Scientist: The binder covers a patch of helices, strands and loops on a bacterial GrpB family protein, mixing charged and hydrophobic side chains.

The target is: MPRIIALTDYDPAWPGKYEQEARQIASIFGDQMISIHHIGSTAIPDIRAKPIIDIMVVVRELEKVEQFNPPMISLGYTPRGEMGIPGRRYFRKDTQEVRSHHVHVYQLGHKAIQTQLNFRDYLRAHPAKALAYSQLKSELARKFRTDPERYTESKTDFILEINRLAAIWRDQDS

The starting minibinder is: MKKKYTKKEIDEKKDKFLEEKVKEFFEEFPEKKEVIPEEMIYMELEDAQTPEEYEEVFKSQFPEEYVREFRKLLKELKEGR

The two are predicted to dock like this:
């Protein structure tokens, strides 16, 4: 399987791009925002990733997020509602016709918050695992080019194992 | 040269199609929910931008018939064909 979008080497400018966008989003969400985070592969140093900045916003009341759609649109985002993930509000932004940012908004207490932060933090703390994940994406695409079901299952198994390890790791450090 | 739909309208129609197909897939193959978290499929689809990228995600996740249906949608929207 070919890579989904050309993966690039880690770009040390990605954290700065996140910070710049996060300040604008925080200004829009105001008192509803509890926290904002850089997530996804661009939040993990030294791994290959699509150059799309994934941002998580944790809010107090999900049902109020639509009130922020107009200022998010003015910032260049397209609101997409849940887009298949219950309890999420999803926004995406294209810069010069190329996807540049995703924003995922969850209400405090949603399971995705801790799962995704554990995944990020675990891989940040375990460079060998982060390298393995980075290599897996390329290796599985080549190895299972003609067997997409096995590709999907193998990639999923790896991600679920990392999530499991990350949760155990988080409990031991708390 | 003349497009019937804006890029935003095309993206919205593609998103709706994708949500319907993921739903249909797990209705047809409910045992797959035990192996593949539904949100991981959506995460892969969210990263796709070009018709080639969408097709590769479809091939990796769905039966060939869904790939053909997606190609038909793209022709109707006059995008990337």
């Amino acid at each position: 399987m070919p890579r989904i979008i050309a993966l690039t080497d880690y770009d040390p400018a990605w954290p700065g791009k996140y910070e710049q966008e996060a300040r604008q989003i925080a200004s829009i969400f105001g008192d509803q925002m509890i926290s904002i985070h850089h997530i996804g592969s661009t939040a993990i140093p030294d791994i290959r990733a699509k150059p799309i900045i994934d941002i998580m916003v944790v809010v107090r009341e999900l049902e109020k997020v639509e009130q922020f759609n107009p200022p998010m649109i003015s910032l260049g985002y397209t609101p997409r509602g849940e887009m298949g993930i219950p309890g999420r509000r999803y926004f995406r932004k294209d810069t010069q016709e190329v996807r540049s940012h995703h924003v995922h908004v969850y209400q405090l207490g949603h399971k995705a918050i801790q799962t995704q932060l554990n995944f990020r933090d675990y891989l940040r703390a375990h460079p060998a695992k982060a390298l393995a994940y980075s290599q897996l994406k390329s290796e599985l695409a080549r190895k299972f080019r003609t067997d997409p079901e096995r590709y999907t299952e193998s990639k999923t198994d790896f991600i679920l194992e990392i999530n499991r390890l990350a949760a155990i790791w988080r409990d031991q450090d708390s | 040269m003349k497009k019937k739909y804006t890029k935003k309208e095309i993206d919205e129609k593609k998103d709706k199609f994708l949500e319907e197909k993921v739903k249909e897939f797990f209705e047809e193959f409910p045992e797959k929910k035990e192996v593949i978290p539904e949100e991981m499929i959506y995460m892969e689809l969210e990263d796709a931008q070009t018709p080639e990228e969408y097709e590769e995600v479809f091939k990796s996740q769905f039966p060939e018939e869904y790939v053909r249906e997606f190609r038909k949608l793209l022709k109707e929207l006059k995008e990337g064909r």

Colleague: Every structure and outcome here is predicted, with no measured affinity behind it. Mutations are always in the binder, and their contact partners in the target. Each round builds on the reference, the best design so far.

Scientist: Take Glu46Ala, in helix 3. Glu46 forms a salt bridge with Arg88, rests against Tyr90 and hydrogen-bonds through its backbone to Arg99.

Colleague: It underperforms badly in silico, with no reliable placement on the target. Alanine cannot pair with Arg88, which probably removes an anchor.

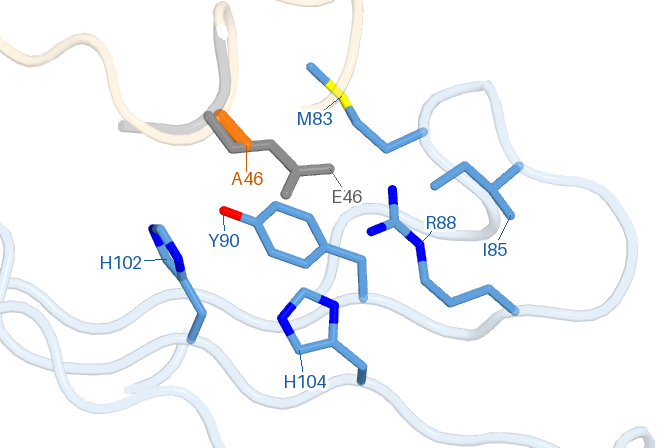
Glu46Ala near Arg88 and Tyr90, with the old side chain gray, the new one orange and target residues blue. These views use one predicted model apiece and draw its polar contacts as dashes; the discussion ignores those that don't recur across predictions.

Scientist: What about Asp15Thr/Ala48Val? Asp15, in helix 1, pairs with Arg80 and Arg92 and touches Met83; loop residue Ala48 grazes Lys50.

Colleague: This falls far below the reference, and its placement is uncertain. Losing an acid between arginines could explain it, though Val48 may contribute.

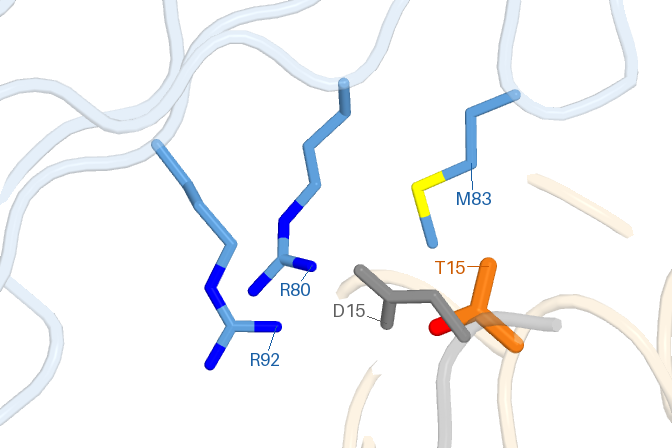
Asp15Thr beside Arg80, Met83 and Arg92.

Scientist: And Ser60Ala/Gln61Tyr, in helix 4? Ser60 touches Pro148 and Tyr151, and both residues contact Thr152.

Colleague: The pair outperforms in silico and becomes the reference. Ala60 meets Phe144, and Tyr61 lies against Thr152. Less polar side chains may suit this partly hydrophobic patch, but neither mutation is tested alone.

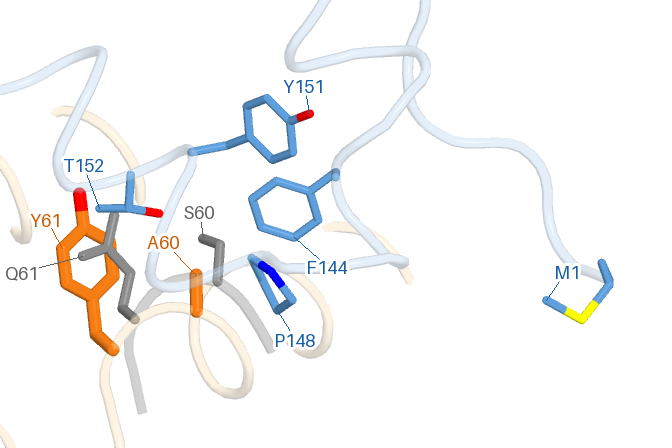
Ser60Ala/Gln61Tyr with Phe144, Pro148, Tyr151 and Thr152.

Scientist: Glu39Gly/Glu52Tyr? Glu39, in helix 3, leans on Ile85, and Glu52, in helix 4, on Pro2.

Colleague: That underperforms in silico. Tyr52 keeps the Pro2 contact, but Gly39 only brushes Ile85. Glycine offers little surface and may loosen the helix.

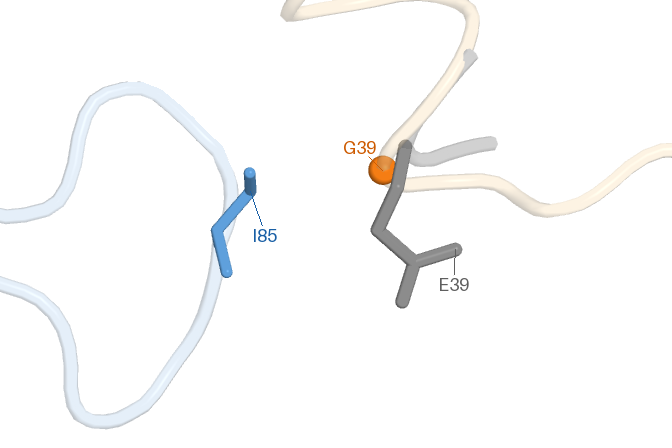
Glu39Gly next to Ile85.

Scientist: How does Glu39Asp/Glu56Lys fare? Glu39 touches Ile85, while Glu56, in helix 4, contacts Phe144 and pairs with Arg145.

Colleague: The reference stays ahead. Asp39 still reaches Ile85, but Lys56 finds no lasting partner, and Ala60 leaves Phe144. Reversing the charge beside Arg145 is the likelier cost.

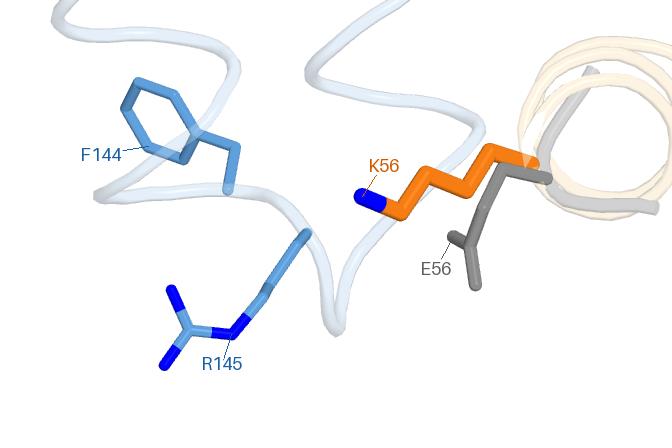
Glu56Lys with Phe144 and Arg145.

Scientist: Asp15Glu/Glu46Asp keeps both charges. Here Asp15 pairs with Arg80, Glu46 pairs with Arg88, and both touch Met83.

Colleague: It underperforms severely in silico, without a dependable pose. Side-chain length apparently matters as well as charge, at one or both positions.

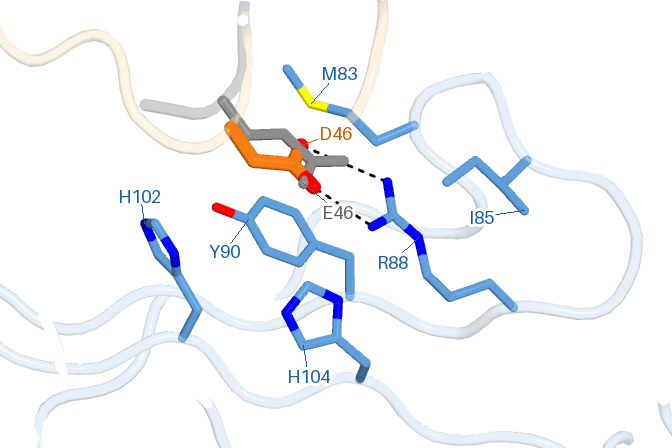
Glu46Asp among Met83, Arg88, Tyr90 and His102.

Scientist: Asp47Ile/Glu53Trp? Asp47, in helix 3, touches Lys50 but sits near the like-charged Asp54. Glu53, in helix 4, skims Ile5.

Colleague: The result is far poorer, with no trustworthy pose. Any relief from repulsion may be outweighed by added bulk or lost attraction to Lys50; the contacts cannot settle it.

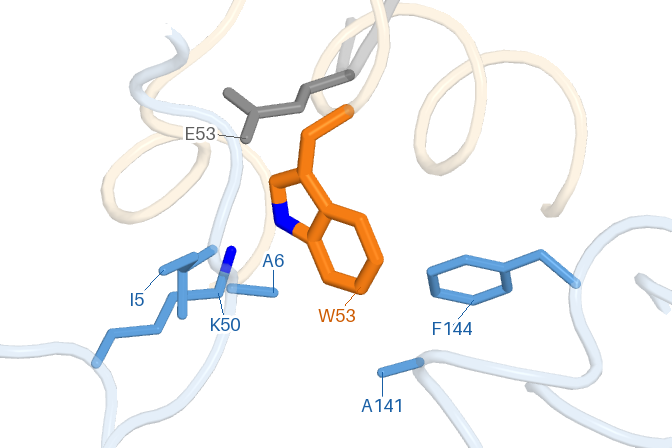
Glu53Trp near Ile5, Lys50 and Phe144.

Scientist: Consider Glu19Val, in helix 1. Glu19 lies against Met83 and Gly84 and hydrogen-bonds to the Gly84 backbone.

Colleague: It strongly outperforms in silico and is carried forward. Val19 rests on Gly84, binder Leu18 gains Met83, and binder Asp47 pairs with Lys50. A compact hydrophobic group probably suits this loop better than a charge that must shed water, even at the price of a hydrogen bond.

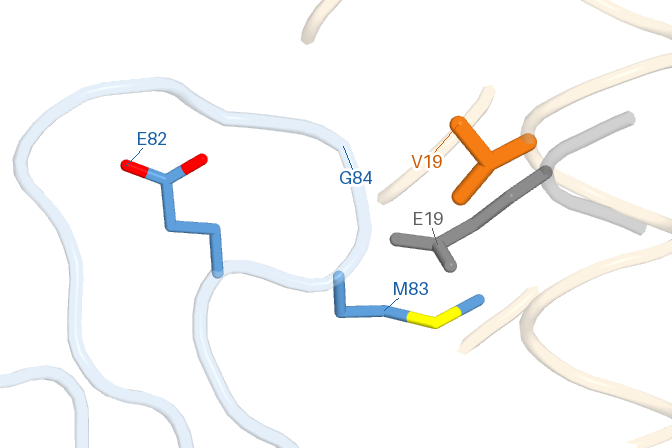
Glu19Val beside Glu82, Met83 and Gly84.

Scientist: Met40Leu/Glu46Ala? Met40, in helix 3, touches Thr156 and Ile159, while Glu46 still pairs with Arg88.

Colleague: This one underperforms in silico. Leu40 keeps those contacts, and Ala46 retains Tyr90 and backbone bonds to Arg99 and His102. The missing Arg88 salt bridge is the likely cause.

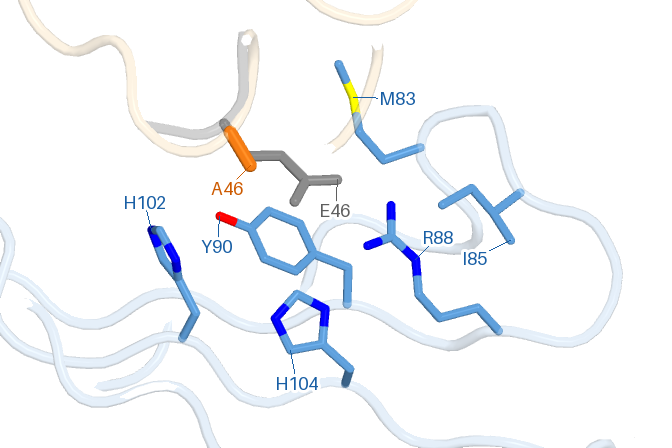
Glu46Ala with Arg88, Tyr90 and His102.

Scientist: What of Tyr42Val/Glu46Trp? Tyr42, also in helix 3, covers Gly84 and Ile85; Glu46 contacts Arg88 and Tyr90.

Colleague: It trails by a wide margin and has no convincing placement. Valine may cover too little of the loop, while tryptophan loses the charge and could crowd the site.

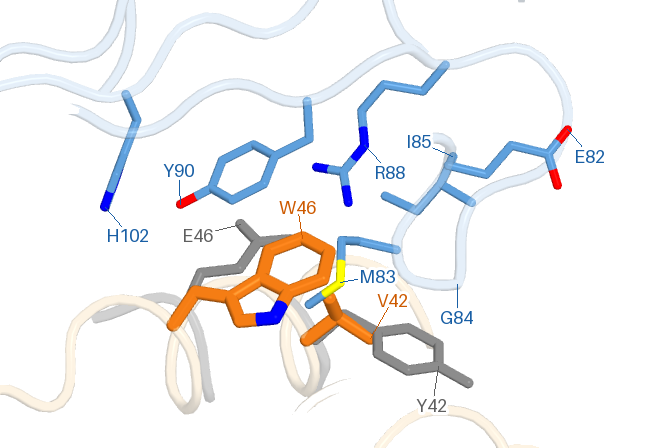
Tyr42Val/Glu46Trp around Gly84, Ile85, Arg88 and Tyr90.

Scientist: And Glu46Leu alone, replacing the side chain that meets Arg88 and Tyr90?

Colleague: In silico, it underperforms heavily. Leu46 nestles against Met83 and Tyr90, but hydrophobic contact seemingly cannot replace the salt bridge.

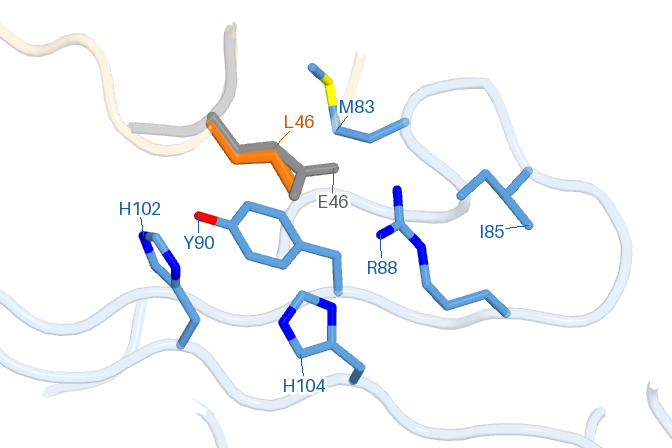
Glu46Leu among Met83, Arg88 and Tyr90.

Scientist: Glu12Asp/Met40Leu? Glu12, in helix 1, has no consistent partner at this point, and Met40 touches Thr156 and Ile159.

Colleague: These outperform in silico, giving a new reference. Asp12 pairs with Arg80, binder Asp15 regains Arg92, and Leu40 keeps Ile159, although Asp47 loses its Lys50 salt bridge. Better pairing with the arginines may explain the gain, but neither mutation is isolated.

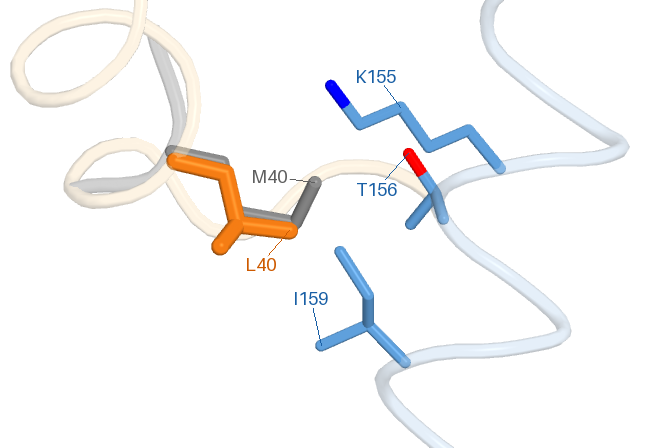
Met40Leu near Lys155, Thr156 and Ile159.

Scientist: How about Glu20Lys/Glu46Leu? Glu20, in helix 1, makes no persistent contact, and Glu46 holds Arg88.

Colleague: The combination underperforms in silico. Lys20 finds no partner either, and Leu46 touches Met83 and Tyr90. Losing the Arg88 pairing probably hurts again, and binder Asp15 also releases Arg92.

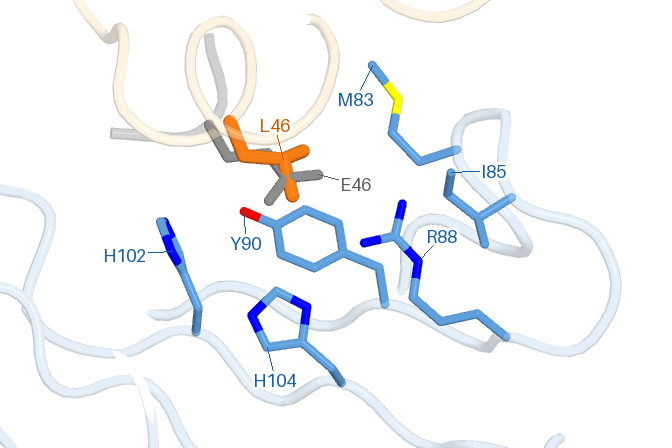
Glu46Leu with Met83, Tyr90 and His102.

Scientist: Glu38Val/Glu46Tyr? Glu38, in helix 3, just reaches Gly84, while Glu46 has its Arg88 and Tyr90 contacts.

Colleague: It lands well below the reference. Val38 makes no stable contact. Tyr46 hydrogen-bonds to Arg88 and the Met83 backbone and touches Tyr90 and His104, yet these neutral contacts appear a poor substitute for charge.

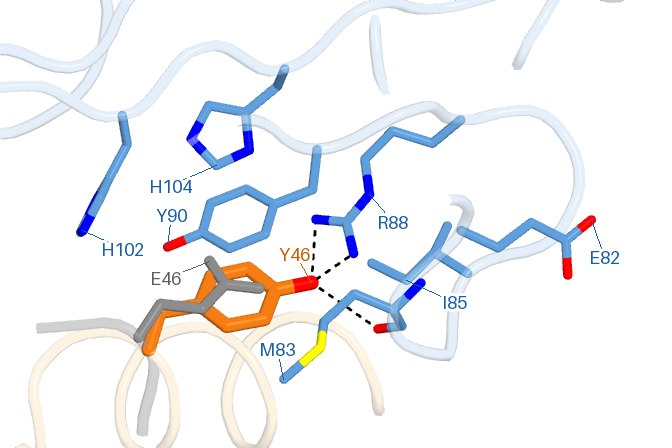
Glu46Tyr among Met83, Arg88, Tyr90 and His104.

Scientist: Take Lys32Thr/Glu44His. Lys32, in helix 2, pairs with Glu149, and Glu44, in helix 3, with Lys155.

Colleague: That sharply underperforms in silico. Thr32 loses touch with the target, and His44 merely rests against Lys155. Either lost salt bridge could be responsible.

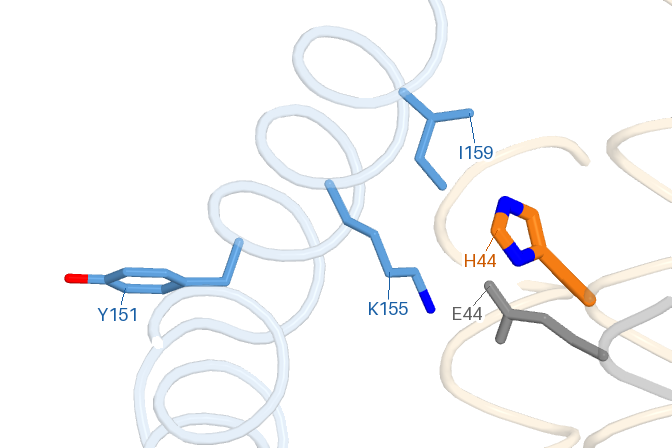
Glu44His beside Tyr151, Lys155 and Ile159.

Scientist: And Asp11Lys/Glu44Lys? Asp11, in helix 1, pairs with Arg92 and bonds through its backbone to Arg80; Glu44 pairs with Lys155.

Colleague: It underperforms drastically in silico, with no credible pose. Both lysines would face positive target residues, so repulsion is plausible.

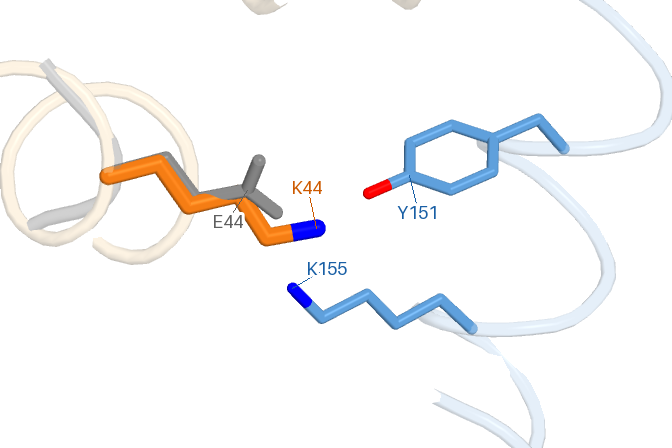
Glu44Lys near Tyr151 and Lys155, laid onto the earlier design's pose.

Scientist: Which design comes out best overall?

Colleague: The one carrying Glu12Asp/Glu19Val/Met40Leu/Ser60Ala/Gln61Tyr. It far outperforms the start in silico, with a confidently predicted interface.

Its sequence is: MKKKYTKKEIDDKKDKFLVEKVKEFFEEFPEKKEVIPEELIYMELEDAQTPEEYEEVFKAYFPEEYVREFRKLLKELKEGR

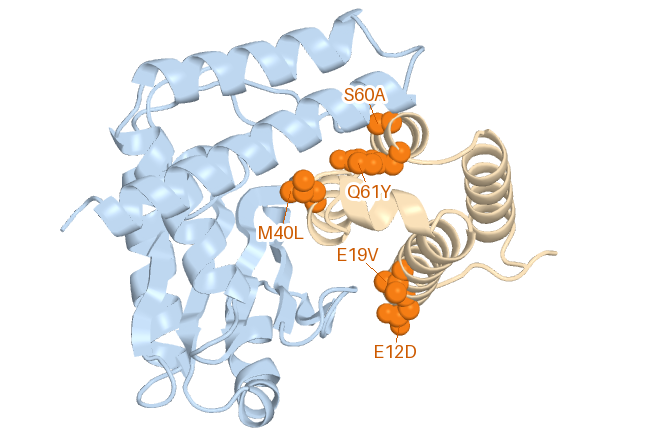
The final complex, with the target pale blue, the binder pale orange and side chains that differ from the start as orange spheres.

Scientist: So what does this target want from a binder?

Colleague: The predictions favor acids facing its basic residues. The clearest case is Glu46 against Arg88, since every design replacing it fares worse. With evidence only from paired mutations, they also favor aspartates at 11, 12 and 15 against Arg80 and Arg92, Glu44 against Lys155, and Lys32 opposite the acidic Glu149.

Around the target's Met83, Gly84 and Ile85, they favor nonpolar cover, most clearly Val19, alongside Leu18 and Tyr42. Leu40 against Ile159, and Ala60 and Tyr61 by Thr152, complete the preferred surface. The changes to avoid are returning glutamate to position 19, putting lysine opposite basic residues, and trading the Glu46 salt bridge for bulk.